Minibinder substitutions against a Roseateles PIN domain nuclease

The binder covers a largely hydrophobic patch on a PIN domain nuclease from Roseateles, where leucines, a proline and a phenylalanine lie between an arginine and a short polar loop. All structures and binding effects here are model predictions, so experiments could show something different.

Target sequence: MKAVQARRVVLDLPLLLQALLCSDDAAQALRQAWQSGACVPLVNAEMAQALITALRFPRLALSEVQQQELLADFLPYAEVVGPPAQADRRRSREASHALELALSQHAKAELWLCSDPALRLRGQRLISRRQLPGLKGVSGEEFLAGLSSAGHDVTG

Starting binder, 64 residues: SEEEREKQEKIEKIFDDLFSLRNEAKESGDKKRADEVMAQIVDLMVDPDVTQEELDEYVEFINQ

Predicted complex (target, then binder):
């Protein structure tokens, strides 16, 4: 009985926000995947700050308690990736914070989850140029379909 | 510049309209619609370099 090793994933910020703020089946399945250990979400300081800032957006009208509850739905399950031991000289100014984390060798990311097909194509080109064959850009739907094929049933 | 000011004003109006649509959907119990609108909101929230074509797409979504 060999456990499938959980993939190390970086969620693009819009997808992470949708997973936390929405109630549809895809959002639930993403939350269940990281909360059950079917994947290991990765985060760094820039992404955590961006998430905190986004949840404080005044028009969302979230109380401080609601903000903390949403953060608790994600951050305790995420692996925090620190800055590289050496300054990374291959940073791309055109990449999102999430893609830059995924492109960092010390993160050892396996999947970058991005829903926008155009951004995913550009990101995959960067991944190929950086010669990172262990990293692949996928949509949230592709990720969830992959879990079902591997015998993970996050919806029950 | 005047172009930047006009773009920022359009972005603010789009947020106002999107949040109004979300509030209407929540009040009517239409969770599917509220989630569809929230997806538009979070995309705009995290894109500091939104193009004019993208802003026009948000306006079209609002006016459906």
């Amino acid at each position: 009985m060999k456990a499938v090793q959980a993939r190390r994933v970086v969620l693009d910020l819009p997808l992470l926000l949708q997973a936390l703020l929405c109630s549809d089946d895809a959002a639930q399945a993403l939350r269940q995947a990281w909360q059950s250990g079917a994947c290991v979400p990765l985060v760094n300081a820039e992404m955590a700050q961006a998430l905190i800032t986004a949840l404080r957006f005044p028009r969302l009208a979230l109380s401080e308690v609601q903000q903390q509850e949403l953060l608790a739905d994600f951050l305790p399950y995420a692996e925090v990736v620190g800055p590289p031991a050496q300054a990374d000289r291959r940073r791309s100014r055109e990449a999102s914070h999430a893609l830059e984390l995924a492109l960092s060798q010390h993160a050892k990311a396996e999947l970058w989850l991005c829903s926008d097909p155009a951004l995913r194509l550009r990101g995959q080109r960067l991944i190929s140029r950086r010669q990172l064959p262990g990293l692949k850009g996928v949509s949230g739907e592709e990720f969830l379909a992959g879990l079902s094929s591997a015998g993970h049933d996050v919806t029950g | 510049s005047e172009e930047e000011r006009e773009k920022q004003e359009k972005i603010e109006k789009i947020f106002d309209d999107l949040f109004s649509l979300r509030n209407e959907a929540k009040e009517s119990g239409d969770k599917k619609r509220a989630d569809e609108v929230m997806a538009q909101i979070v995309d705009l929230m995290v894109d500091p370099d939104v193009t004019q074509e993208e802003l026009d797409e948000y306006v079209e979504f609002i006016n459906q």

On the binder's first helix, Phe15 and Phe19 rest against target Phe57 and Arg59, while Glu12 and Asp16 form salt bridges to that arginine. On its second helix, Met38, Ala39, Val42, Met45 and Val46 cover the hydrophobic patch, and Asp35 meets the target loop from Cys22 to Asp24. Every substitution below is in the binder, and each variant is built on and compared with the running best.

The first variant changes phenylalanine 19 to tryptophan and lysine 31 to alanine, and ranks far lower. No reliable complex is predicted. Phe19 sits against target Phe57, Arg59 and Leu60, whereas Lys31 only grazes Ser23, so a poor fit of the larger ring is the likelier cause.

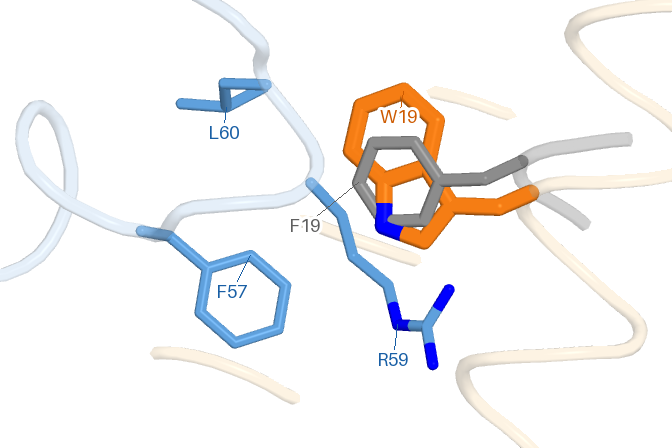
Phenylalanine 19 to tryptophan beside target Phe57, Arg59 and Leu60, with the old side chain gray, the new one orange and the target blue. These views use one predicted model apiece and draw its polar contacts as dashes; the text goes by what most predictions agree on, which may be fewer bonds.

With phenylalanine 15 to tyrosine and valine 42 to isoleucine, predicted binding is stronger. Tyr15 keeps the ring contacts with target Phe57 and Arg59. Ile42, one carbon larger than valine, adds Pro14 and Leu21 to its existing partners Leu17 and Gln18, and binder Met45 now reaches target Leu60. Fuller hydrophobic packing plausibly helps, though neither substitution is tested alone. This becomes the running best.

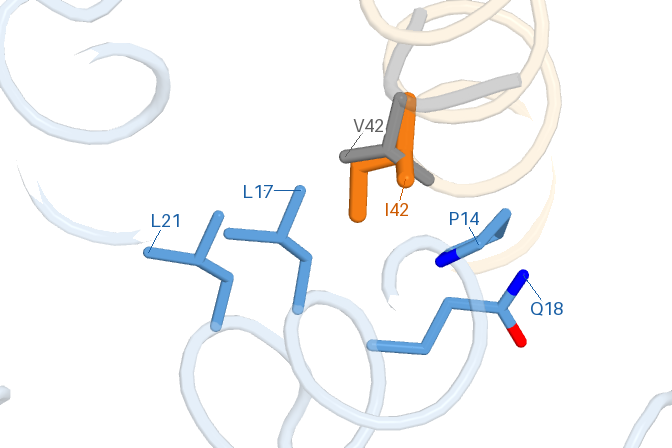
Valine 42 to isoleucine among target Pro14, Leu17, Gln18 and Leu21.

Lysine 31 to serine, aspartate 43 to asparagine and valine 46 to threonine together have a positive predicted effect. Position 31 has no lasting target contact either way, Asn43 merely brushes target Pro14 and Gln18, and Thr46, shaped much like valine, still lies against Leu13 and Pro14. These contacts leave the gain unexplained. All three are carried forward.

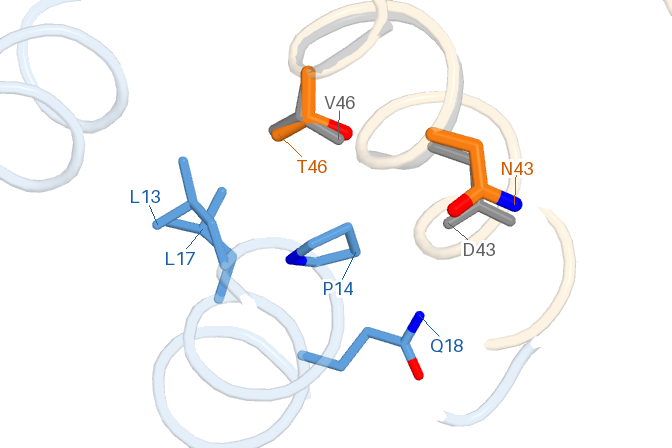
Valine 46 to threonine and aspartate 43 to asparagine near target Leu13, Pro14, Leu17 and Gln18.

A variant with tyrosine 15 to tryptophan, aspartate 35 to tyrosine and isoleucine 42 to glutamine ranks much worse. The binder adopts a different pose, although Trp15 stays on target Phe57 and Arg59. Tyr35 gives up the hydrogen bonds to Ser23 and Asp24, instead touching Pro14, Leu15 and Ser115 and bonding to the Asp116 backbone. Polar Gln42 meets only Leu13 and Leu17. Losing both the loop bonds and a hydrophobic anchor may explain the shift.

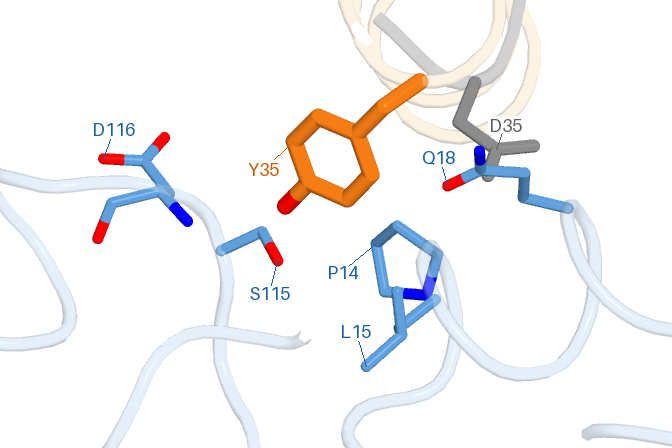
Aspartate 35 to tyrosine near target Pro14, Leu15, Ser115 and Asp116, with the old binder laid onto the new pose.

Predicted binding is weaker with alanine 39 to serine, isoleucine 42 to valine and valine 50 to isoleucine. Position 39 still just grazes target Gln18, and position 50, in a binder loop, makes no steady contact. The visible change is that Val42 loses target Pro14 and Leu21, which supports a role for isoleucine's extra carbon.

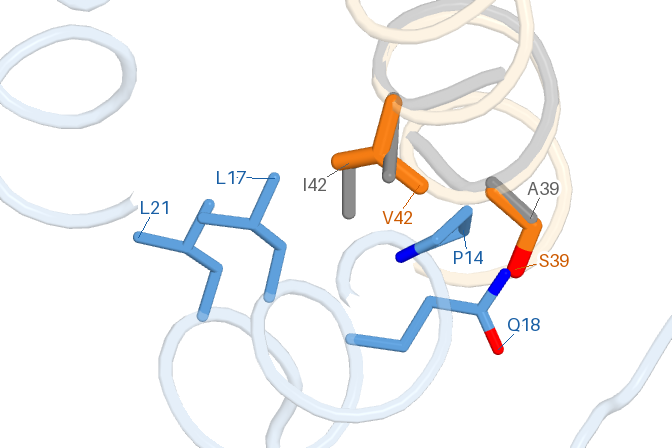
Isoleucine 42 to valine and alanine 39 to serine by target Pro14, Leu17, Gln18 and Leu21.

Combining tyrosine 15 to tryptophan, aspartate 35 to glutamine and asparagine 43 to phenylalanine gives a strongly negative predicted effect. Trp15 keeps the same partners, and Phe43 settles against target Pro14 and Ser115. Gln35 still hydrogen bonds to target Ser23 and the Asp24 backbone, but loses Cys22 and the Ser23 backbone bond. The longer side chain may fit the loop less closely, though either new ring could also be responsible.

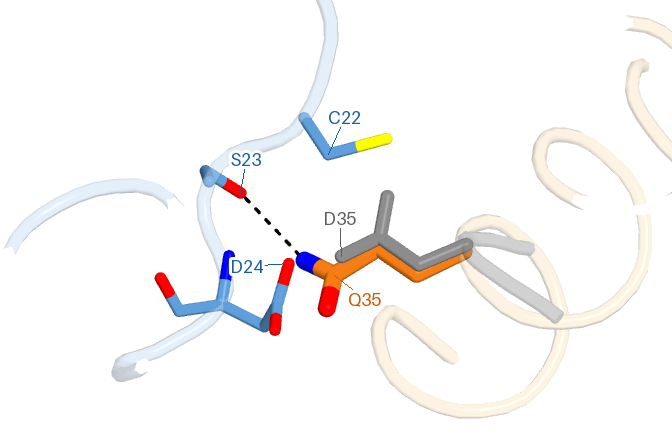
Aspartate 35 to glutamine at target Cys22, Ser23 and Asp24.

The variant carrying glutamate 12 to aspartate, phenylalanine 19 to histidine and threonine 46 to leucine ranks far lower. Asp12 preserves the salt bridge to target Arg59, and Leu46 adds a contact with Leu17. His19 gains a hydrogen bond to the Arg59 backbone but loses Phe57, suggesting that a smaller, polar ring is a poor replacement for phenylalanine.

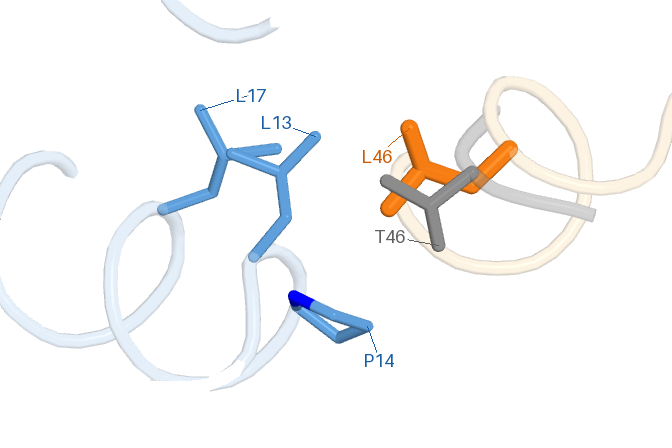
Threonine 46 to leucine beside target Leu13, Pro14 and Leu17.

Glutamate 12 to arginine, tyrosine 15 to leucine and threonine 46 to phenylalanine make predicted binding much weaker. The binder has no dependable placement. Arg12 would put a positive charge where glutamate pairs with target Arg59, Leu15 removes a ring from beside Phe57, and Phe46 may crowd Leu13 and Pro14. Any of these could contribute.

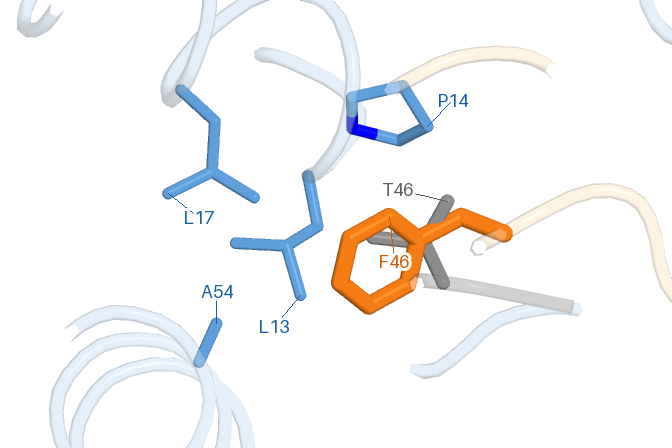
Threonine 46 to phenylalanine with target Leu13, Pro14, Leu17 and Ala54.

With asparagine 43 to glutamate and methionine 45 to alanine, the design ranks far worse. Its pose is too uncertain to read. Met45 spans target Ala54, Phe57 and Leu60, so alanine probably leaves a hydrophobic gap. Glu43 also returns a negative charge to the edge of the patch, near Pro14 and Gln18.

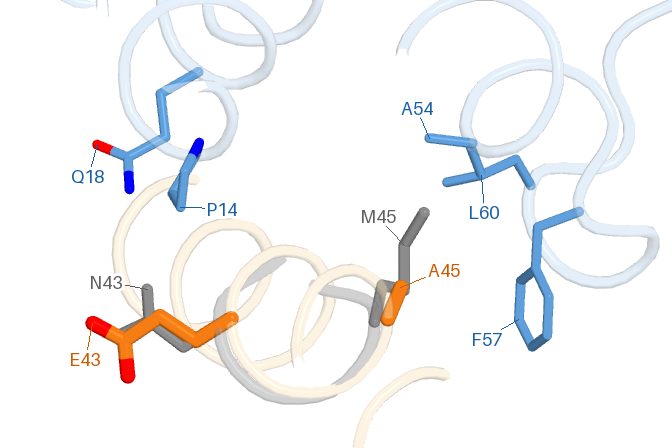
Methionine 45 to alanine and asparagine 43 to glutamate with target Pro14, Gln18, Ala54, Phe57 and Leu60.

The predicted effect of phenylalanine 19 to isoleucine and aspartate 35 to proline is sharply negative. Ile19 retains target Arg59 but loses Phe57 and Leu60, so being hydrophobic seems insufficient here. Pro35 only skims Cys22 and Asp24, makes none of aspartate's hydrogen bonds, and may distort the binder's second helix.

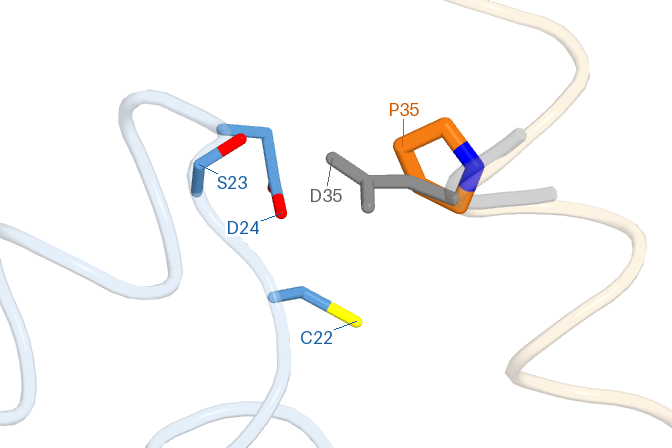
Aspartate 35 to proline next to target Cys22, Ser23 and Asp24.

Aspartate 16 to glutamate, aspartate 35 to lysine and threonine 46 to isoleucine yield a variant that ranks much lower. Lys35 turns a close pairing of like charges into a salt bridge with target Asp24, but gives up the loop hydrogen bonds. Glu16 loses the salt bridge to Arg59, and binder Phe19 slips off target Leu60, while Ile46 keeps threonine's partners. The new charge pair apparently cannot repay these losses.

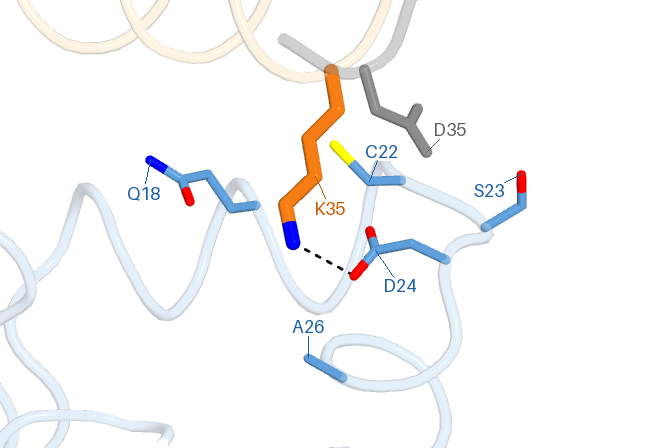
Aspartate 35 to lysine near target Cys22, Ser23 and Asp24.

For tyrosine 15 to leucine, phenylalanine 19 to tyrosine and methionine 45 to glycine, predicted binding is far weaker. No trustworthy pose emerges. All three original side chains touch target Phe57, so its surroundings are altered at once, and glycine also tends to destabilize helices. The effect of the added hydroxyl at 19 cannot be separated out.

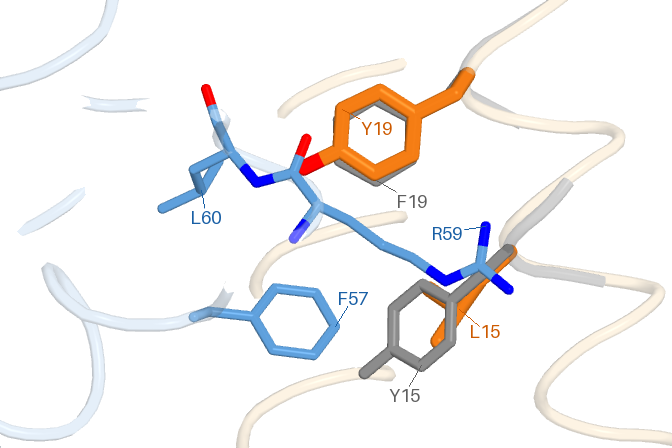
Phenylalanine 19 to tyrosine and tyrosine 15 to leucine by target Phe57, Arg59 and Leu60, with the variant laid onto the earlier design's pose.

A variant with phenylalanine 19 to proline, aspartate 35 to threonine and alanine 39 to proline ranks far worse. The prediction settles on no clear binding mode. Proline lacks the backbone hydrogen that a helix needs, and here one enters each contacting helix. The ring on target Phe57 and the carboxylate at the Ser23 loop are removed as well.

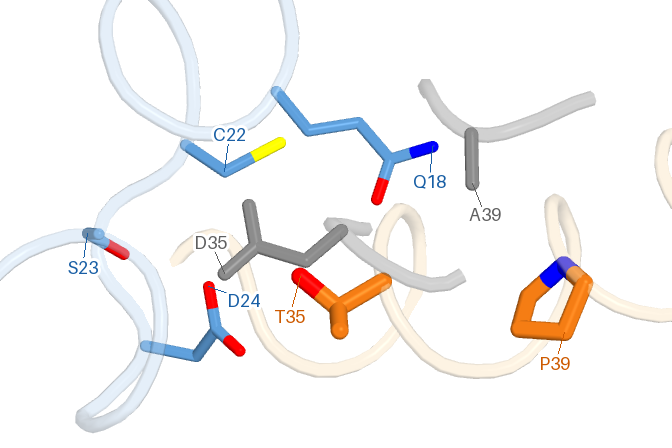
Aspartate 35 to threonine and alanine 39 to proline near target Gln18, Cys22, Ser23 and Asp24, with the variant laid onto the earlier design's pose.

Tyrosine 15 to asparagine with isoleucine 42 to lysine has a large negative predicted effect. The binder cannot be placed with confidence. Asparagine offers little surface to target Phe57 and Arg59, and lysine would bring a charge among Pro14, Leu17 and Leu21, where shedding its water is probably costly.

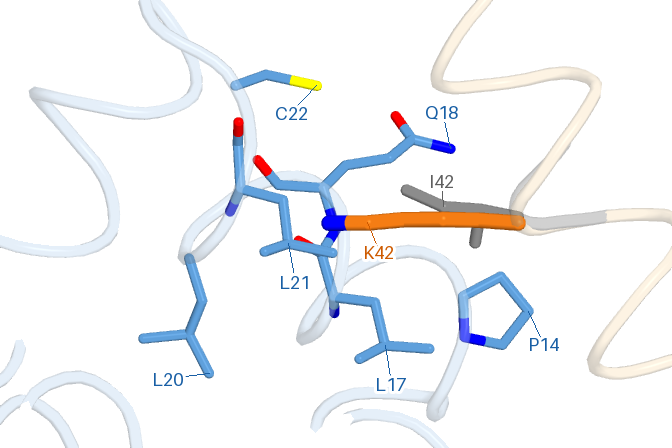
Isoleucine 42 to lysine among target Pro14, Leu17, Gln18 and Leu21, with the variant laid onto the earlier design's pose.

With serine 28 to alanine, alanine 39 to valine and valine 59 to glutamate, the design ranks higher. Val39 sits firmly against target Gln18, which alanine only brushes in the running best. Binder positions 28 and 59 have no steady target contact, but alanine and glutamate may favor their helices, so credit cannot go to Val39 alone. All three join the running best.

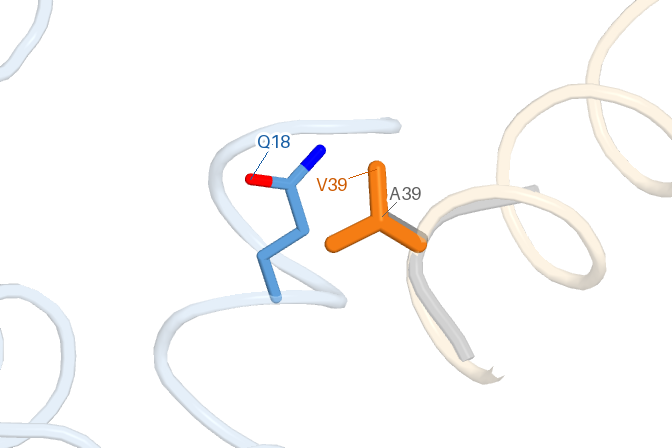
Alanine 39 to valine beside target Gln18.

Tyrosine 15 to phenylalanine, isoleucine 42 to valine and threonine 46 to valine restore three starting residues, and predicted binding is much weaker. Phe15 and Val46 keep the same partners, but Val42 touches only target Leu17, losing Pro14, Gln18 and Leu21. This again points to position 42, although the hydroxyls at 15 and 46 may also matter.

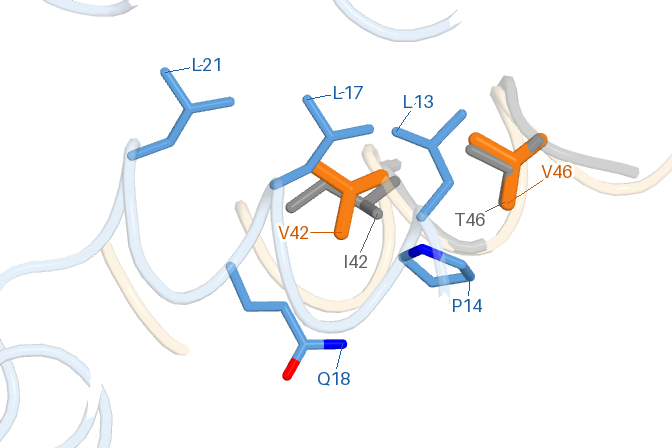
Isoleucine 42 to valine and threonine 46 to valine with target Leu13, Pro14, Leu17, Gln18 and Leu21.

The best design overall carries Tyr15, Ala28, Ser31, Val39, Ile42, Asn43, Thr46 and Glu59. It ranks far higher than the start, and its interface is predicted with confidence.

Final binder: SEEEREKQEKIEKIYDDLFSLRNEAKEAGDSKRADEVMVQIINLMTDPDVTQEELDEYEEFINQ

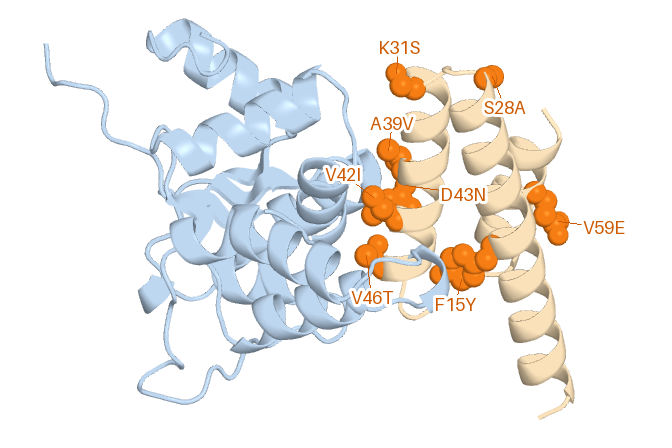
The whole final complex, with the target pale blue, the binder pale orange and side chains that differ from the start as orange spheres.

The predictions favor a binder that fills this target's hydrophobic patch with closely sized side chains. Isoleucine at binder position 42 has the most consistent support, covering target Pro14, Leu17, Gln18 and Leu21. Around it, Met45 spans target Ala54, Phe57 and Leu60, Val39 meets Gln18, and the small Thr46 suits Leu13 and Pro14. Met38, never varied, covers target Leu21, Cys22 and Leu60. Target Phe57 and Arg59 appear to want tyrosine at binder position 15 and phenylalanine at 19, with Glu12 and Asp16 pairing with the arginine. At the Ser23 loop, the hydrogen bonds of binder Asp35 seem worth the nearby negative charge of target Asp24.

Since substitutions always come in groups, the cautions are inferences. The predictions disfavor smaller, polar or charged residues at binder position 42, shortening Met45, replacing Phe19 or Asp35, tryptophan or nonaromatic residues at 15, larger side chains at 46, a positive charge facing target Arg59, and proline or glycine in the contacting helices.